# A helical minibinder against bacterial inorganic diphosphatase

This site on bacterial inorganic diphosphatase posed a mixed chemical problem: aromatic rings, which are favorable to bury, lay beside loops rich in carboxylates, which are costly to strip of water. A 64-residue minibinder had to accommodate both.

Target sequence: MSSLAENYLGKNVDLIIDRSLGSKHPKHSFIYEVNYGYVPNTVSGDGEELDAYFLGADKPLKKASGQCIAIIHRLDDDDDKLVVISKNIKDFTDKEIKKLTDFQEKFFKSVIIRKSN

Starting binder: SMSYKDQLIAMGLLIDSLIRKWKRAVARGSAKAARLKRRIIRLKRLYLRVEPLYIAEQRRLGLQ

Predicted complex (target, then binder):
């Protein structure tokens, strides 16, 4: 399985946040419980940019930078999400990632992918 | 199994994700914009087919 998302595991990435922490989803009655956005210019030539969760911030942001520690792979969707953490944070466990992203991911079947060792 | 409400929310989230990508693809002049637009239209049509099922379920439950 070839995924552009897997190329970013362990790497620092820059995010644009277009669904900031505390904002309402434009069509539904849930609140973004973490900063959420996308990684610009990561797939130039292919035309699609990867979505990303930014964990470890307690304020709404417009942009962020950090290390990609995981991928949320949705089982019936080819739209993987990066999990990126603040540089002040060493790591998050799979349980913590699930808890922090479940506000949106609970509506899908997904698994967490880590970098192979 | 997912309730009709949860199905509509999931479809709305997928539509939003595709619209976000489609807008960026259009801005870049990407050839993928047309494919993304077709996927959005297909999901919107599905949403419109499920929505009346949710409404009918709400009426039935509200009558009990």
């Amino acid at each position: 399985m070839s995924s552009l998302a897997e190329n970013y595991l362990g790497k620092n990435v820059d995010l644009i946040i277009d669904r900031s922490l505390g904002s309402k989803h434009p069509k539904h009655s849930f609140i973004y419980e973490v900063n959420y956005g996308y990684v610009p210019n990561t797939v130039s030539g292919d035309g699609e940019e990867l979505d990303a969760y930014f964990l470890g911030a307690d304020k709404p942001l417009k942009k962020a930078s950090g290390q990609c520690i995981a991928i949320i792979h949705r089982l019936d969707d080819d739209d993987d999400k990066l999990v990126v953490i603040s540089k002040n944070i060493k790591d998050f466990t799979d349980k913590e990632i699930k808890k922090l992203t479940d506000f949106q991911e609970k509506f899908f079947k997904s698994v967490i992918i880590r970098k192979s060792n | 199994s997912m309730s009709y409400k949860d199905q509509l929310i999931a479809m709305g989230l997928l539509i939003d994700s595709l619209i976000r990508k489609w807008k960026r693809a259009v801005a870049r002049g990407s050839a993928k914009a047309a494919r993304l637009k077709r996927r959005i239209i297909r999901l919107k049509r599905l949403y419109l087919r499920v929505e009346p099922l949710y409404i009918a379920e709400q009426r039935r439950l509200g009558l009990q």

All structures and binding effects here were inferred by computation, and none was measured. The binder's first helix ran from the target's Phe107 and Phe108, past its Arg19, to its acidic loop around Glu49. Each candidate was compared with the parent sequence, meaning the best design up to that point.

## The acidic loop and the aromatic rim

The first candidate was R24A/L36F. In helix 1, Arg24 had rested on target Tyr38 and formed a salt bridge with Glu49; in helix 2, Leu36 had grazed target Glu48. The variant was predicted to leave the binder less able to bind. No reliable pose emerged. Losing the arginine's charge pairing was a plausible cause, though neither mutation was isolated.

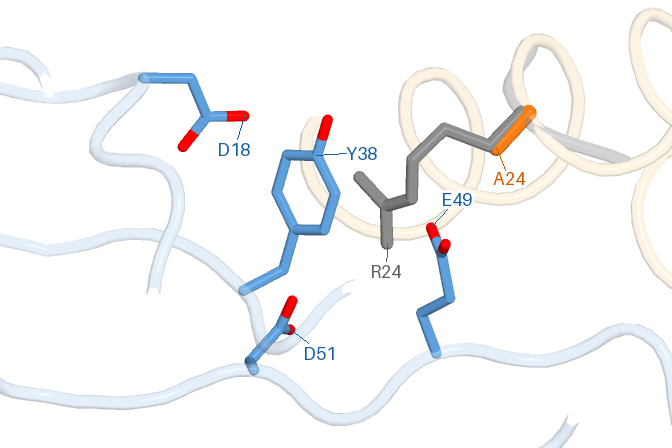
R24A overlaid on the earlier pose near target Asp18, Tyr38, Glu49 and Asp51, with the old side chain gray, the new one orange and target residues blue. These views use one predicted model apiece and draw its polar contacts as dashes; the text goes by what most predictions agree on, which may be fewer bonds.

A10K replaced a helix 1 alanine that had only brushed target Phe107 and Phe108. The mutation was expected to strengthen the complex. Lys10 lay against both rings and formed a salt bridge with target Asp76, so its hydrocarbon stem and charged tip apparently each found a partner. A10K entered the parent sequence.

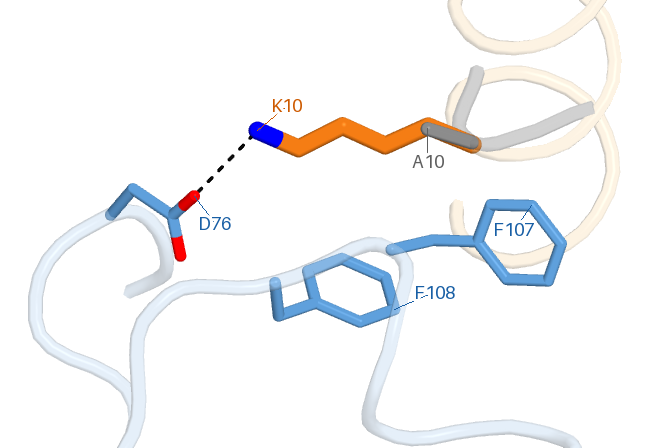
A10K with target Asp76, Phe107 and Phe108.

## Around the target's Arg19 and the carboxylates

D16Y/K21A removed two charges from helix 1. Asp16 had paired with target Arg19 and touched His25, while Lys21 had paired with target Asp46 and Asp79. This candidate was modelled as binding far less tightly than the parent sequence. Tyr16 leaned on target His25 and Pro26, and Ala21 held no lasting contact. The lost salt bridges probably mattered, in unknown proportions.

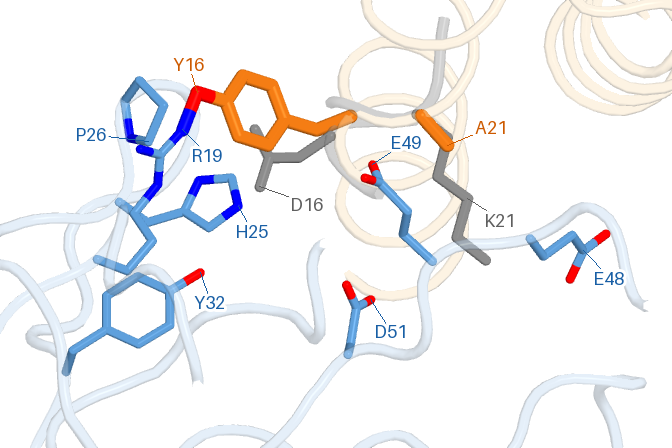
D16Y/K21A with target Arg19, His25, Pro26 and Glu48.

D16K/A25E reversed the charge facing target Arg19 and made an acid of binder Ala25, which had skimmed target Glu48. My read of the prediction: probably a large loss in affinity. There was no dependable pose, but either mutation could have brought like charges together.

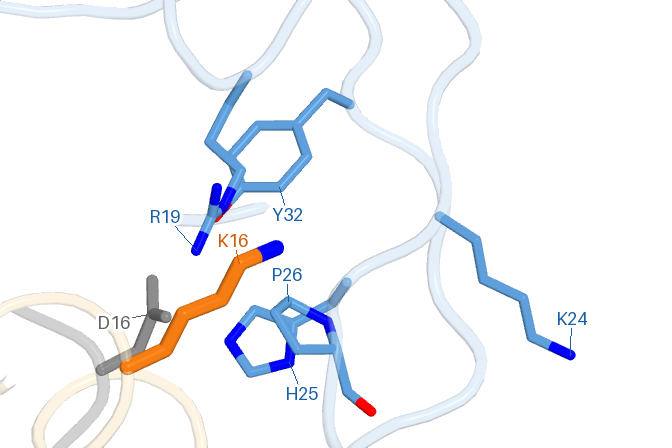
D16K overlaid on the earlier pose near target Arg19, His25 and Pro26.

In R20L/L36Y, the outgoing Arg20 had paired with target Asp18 and Asp51 and hydrogen-bonded to the Gly37 backbone, although it sat near the positive Arg19. Binder Leu36 had rested on target Glu48. The variant was predicted to leave the binder about as able to bind. Both new residues made only glancing contact, while binder Ser17 and Lys21 engaged target Asp51, perhaps compensating.

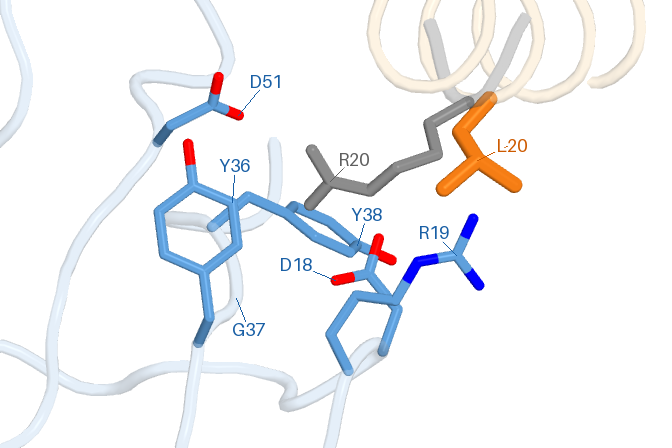
R20L with target Asp18, Arg19, Gly37 and Asp51.

K10H/R24I replaced the lysine spanning target Asp76, Phe107 and Phe108, along with the arginine on target Tyr38 and Glu49. The pair was expected to weaken the complex greatly. The binder could not be placed with confidence; I suspected that the shorter, largely neutral replacements could not sustain the salt bridges.

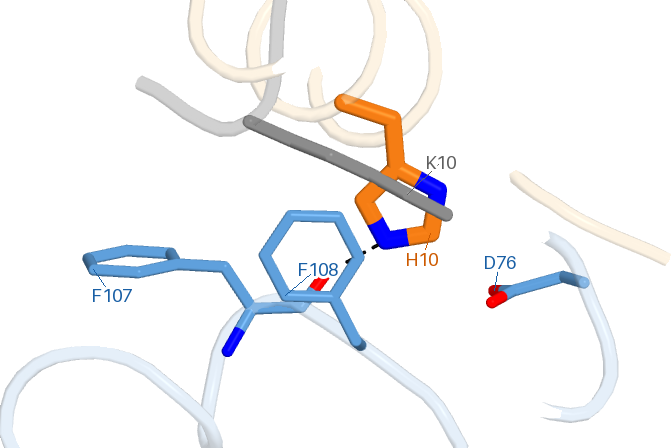
K10H with target Asp76, Phe107 and Phe108.

R20Q changed only the arginine that had bridged target Asp18 and Asp51. Taken alone, it was computed to bind about as tightly as the parent sequence. Gln20 found no stable partner and the pose shifted, with binder Ser17 and Lys21 again taking up target Asp51. Arg20 seemed replaceable despite its many contacts, possibly because neighbors substituted and repulsion from target Arg19 eased.

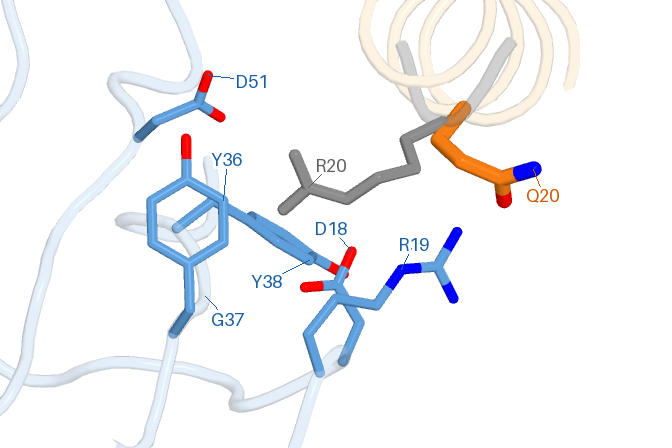
R20Q with target Asp18, Arg19 and Asp51.

D16Q put a neutral amide in place of the aspartate paired with target Arg19. My read of the model: probably a loss in affinity. Gln16 touched target His25 and Lys27, but the salt bridge was gone. This single mutation pointed to the value of a short, negative side chain here.

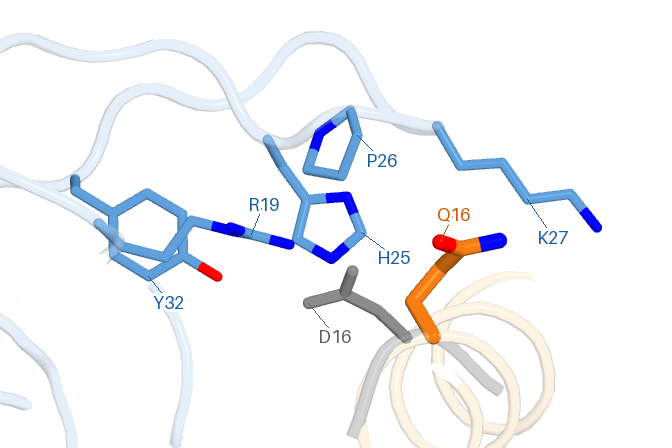
D16Q with target Arg19, His25 and Lys27.

## The aromatic patch and its edges

M11I/L13I altered two helix 1 residues. Met11 had no persistent target contact, whereas Leu13 had nestled among target His25, Phe30, Phe107 and Phe108. The variant was predicted to leave the binder better able to bind. Ile13 kept the phenylalanines and exchanged target His25 for Gln104, and binder Tyr47 reached target Lys27. The branched isoleucine may have fitted better, although Ile11, still out of contact, could have acted indirectly. Both mutations joined the parent sequence.

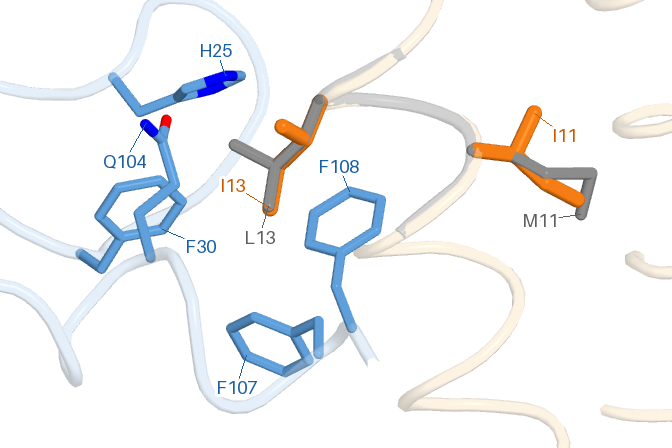
M11I/L13I with target His25, Phe30, Gln104, Phe107 and Phe108.

L14M lengthened a side chain that had lain against target Phe108. It was expected to leave the strength of the complex essentially unchanged. Met14 kept that contact and added target Asp77, and binder Ser17 hydrogen-bonded to target Asp79. Either hydrophobic residue seemed adequate for covering the ring, and Leu14 stayed.

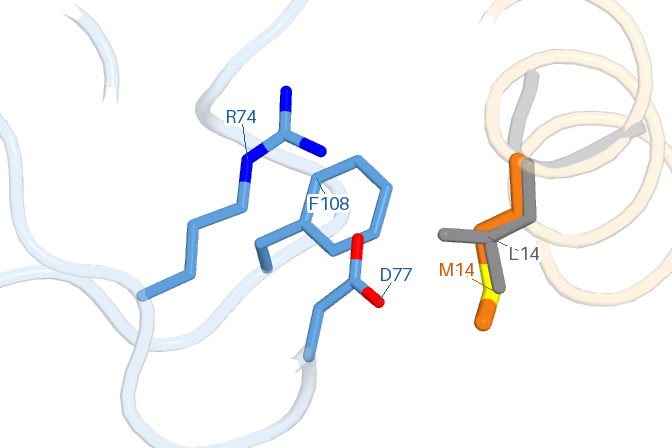
L14M with target Arg74, Asp77 and Phe108.

K10I/S17Y replaced the lysine paired with target Asp76 and a serine that had lightly touched target Asp51, Asp79 and Lys81. This candidate was modelled as binding far less tightly than the parent sequence. Ile10 kept the aromatic contacts without the salt bridge, while Tyr17 pressed against target Asp51 and hydrogen-bonded to Asp79. Lost charge pairing, crowding of the carboxylates or both could have been responsible.

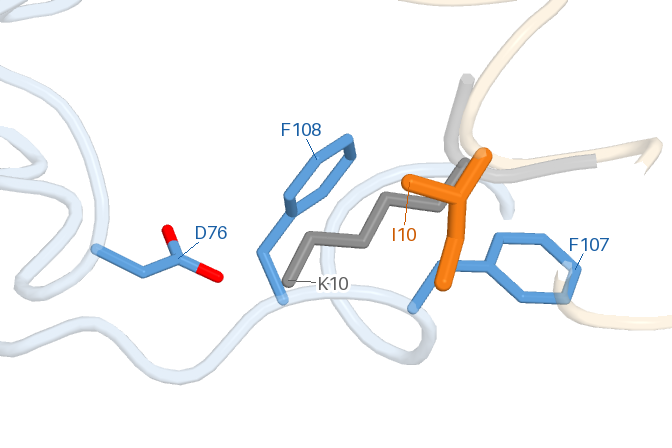
K10I with target Asp76, Phe107 and Phe108.

D6Y/R35Y put tyrosines at Asp6, which had touched target Phe107, and at Arg35, a helix 2 residue without a regular partner. My read of the prediction: probably reduced affinity. Tyr6 still met target Phe107, and Tyr35 only grazed target Glu48 and Asp78. Elsewhere, binder Met2 left target Phe107 and binder Lys21 lost target Asp46, so the cost may have been indirect.

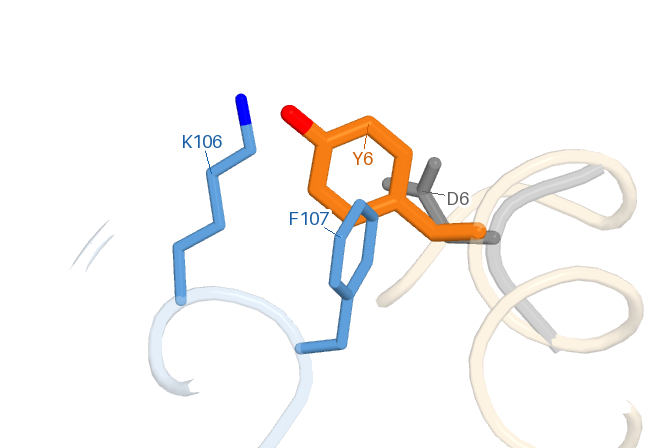
D6Y with target Lys106 and Phe107.

K10L/R35H exchanged the partner of target Asp76 and the unengaged binder Arg35. The variant was predicted to leave the binder much less able to bind. Leu10 retained only target Phe108, His35 found no steady partner, and binder Arg39 lost its bridge to target Asp78. Although paired with another mutation, the leucine suggested that hydrocarbon alone was insufficient at position 10.

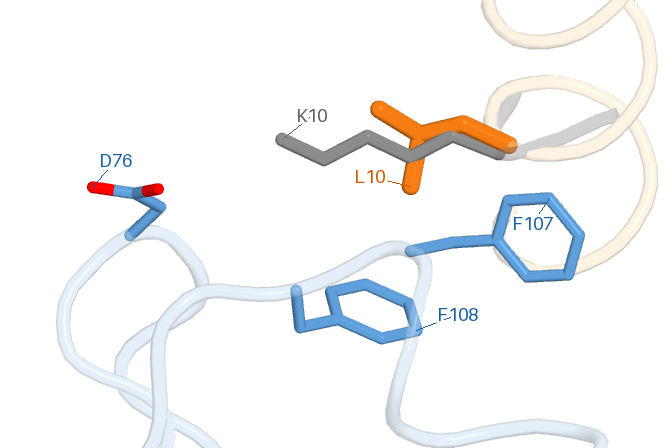
K10L with target Asp76, Phe107 and Phe108.

## The middle of the interface and its flanking loops

In D16N/K32Y, Asp16 had paired with target Arg19, and Lys32 in helix 2 had hydrogen-bonded to the backbone of target Gly47. The mutations were expected to weaken the complex. Asn16 held target Arg19 by a hydrogen bond, while Tyr32 lay along target Asp46 and Gly47 and bonded to the Gly45 backbone. As with D16Q, a neutral amide seemed a poor substitute for the charge, though Tyr32 might have contributed.

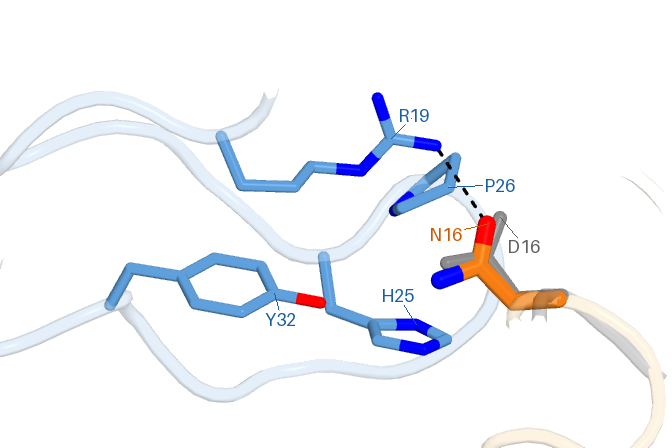
D16N with target Arg19, His25 and Pro26.

K10F/R20H placed rings where Lys10 had paired with target Asp76, and binder Arg20 with target Asp18 and Asp51. This candidate was computed to bind far less tightly than the parent sequence. It gave no trustworthy pose. Since position 20 had tolerated other residues, losing Lys10 was the likelier cause.

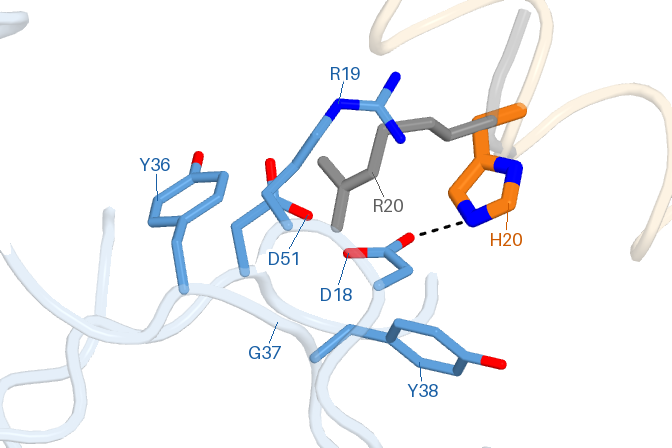
R20H with target Asp18, Arg19, Tyr36 and Asp51.

I13Q/D16S changed the isoleucine seated among target Phe30, Gln104, Phe107 and Phe108, and the aspartate opposite target Arg19. My read of the model: probably a steep drop in affinity. Gln13 touched target His25, Phe30 and Phe107 but lost Gln104 and Phe108; binder Ser16 offered target Arg19 only a hydrogen bond. Poorer hydrophobic packing and lost charge pairing may have added up.

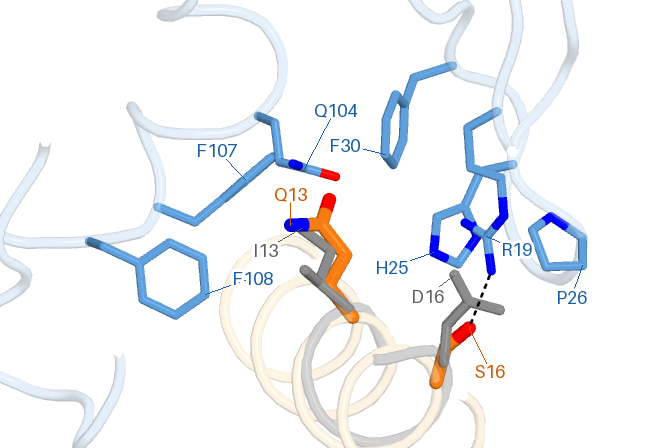
I13Q/D16S with target Arg19, His25, Phe30, Phe107 and Phe108.

G12Y/I13K replaced a glycine at the fringe of target His25, Lys27 and His28, together with the isoleucine in the aromatic patch. The variant was predicted to leave the binder less able to bind. Tyr12 covered that fringe and hydrogen-bonded to target His25, while binder Lys13 bonded to target Gln104 but lost Phe108. Placing a charge among rings may have cost more than the new contacts returned.

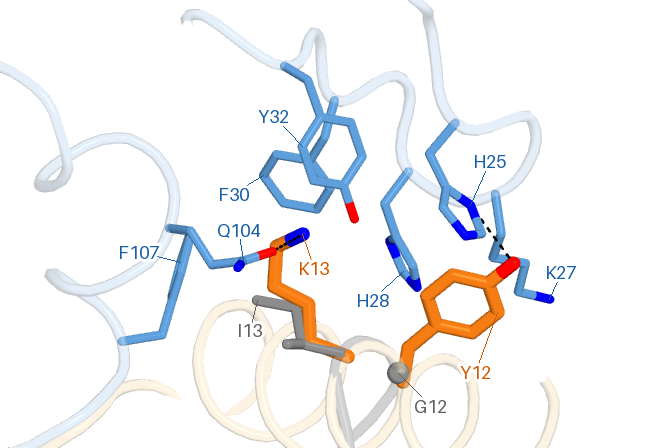
G12Y/I13K with target His25, Lys27, His28, Phe30 and Gln104.

I13Y/R24F enlarged the same isoleucine and replaced Arg24, which had bridged target Asp18 and Glu49 beside Tyr38. The pair was expected to weaken the complex. Tyr13 kept the isoleucine's partners and added target Tyr32 and Phe103; binder Phe24 rested on target Tyr38 and Glu49 without salt bridges. Either the extra bulk fitted poorly, I inferred, or it could not repay the lost charge.

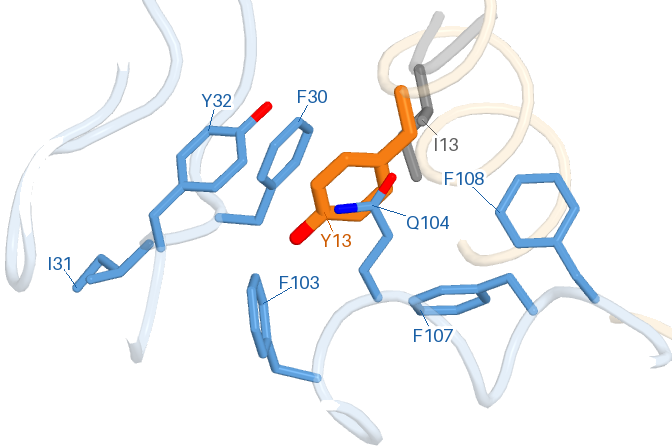
I13Y with target Phe30, Tyr32, Phe103, Phe107 and Phe108.

In K21A/L48N, Lys21 had paired with target Asp46 and Asp79 and touched Glu48, while lying near the positive Lys81. Binder Leu48 in helix 2 had no sustained target contact. This candidate was modelled as binding more tightly than the parent sequence. Ala21 still touched target Glu48, binder Arg28 switched from target Glu48 to Glu49, and binder Asn48 stayed unengaged. Relief of repulsion from target Lys81 may have helped, though an indirect effect of L48N remained possible. The result also suggested that D16Y had driven the earlier D16Y/K21A loss. K21A and L48N were both kept.

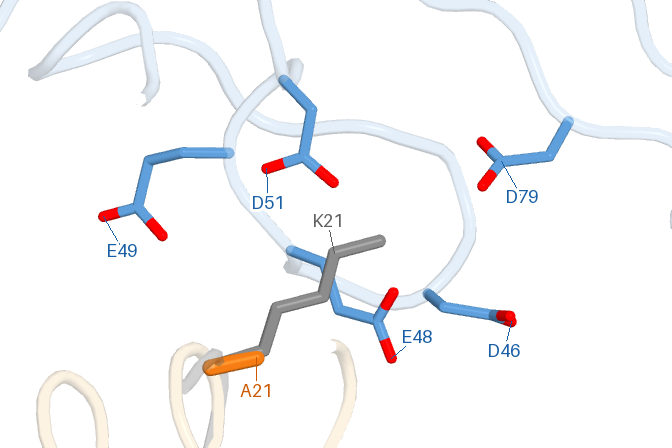
K21A with target Asp46, Glu48, Glu49 and Asp79.

## The interface as a whole

The best design carried A10K/M11I/L13I/K21A/L48N and was predicted to bind far better than the start, with a confidently modelled interface.

Final binder: SMSYKDQLIKIGILIDSLIRAWKRAVARGSAKAARLKRRIIRLKRLYNRVEPLYIAEQRRLGLQ

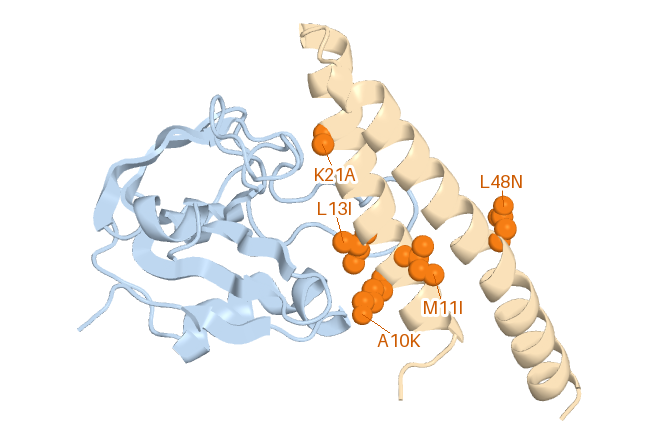
The final complex, with the target pale blue, the binder pale orange and side chains that differ from the start as orange spheres.

The predictions favored an interface carried by helix 1. Position 10 called for lysine, reaching along the target's aromatic patch to Asp76. Position 13 suited a compact hydrophobe such as isoleucine among the target's phenylalanines, and position 16 an aspartate facing target Arg19. Arginine at 24, against target Asp18, Tyr38 and Glu49, also appeared preferable. The evidence at 13 and 24 came only from paired mutations.

There was more latitude elsewhere: position 14 accepted leucine or methionine, position 20 tolerated leucine or glutamine, and the best design had alanine at 21. The predictions disfavored candidates that removed the charge at 10, 16 or 24, or put polar, charged or bulky residues at 13. No candidate that added an aromatic ring improved predicted binding, even when it touched more of the target.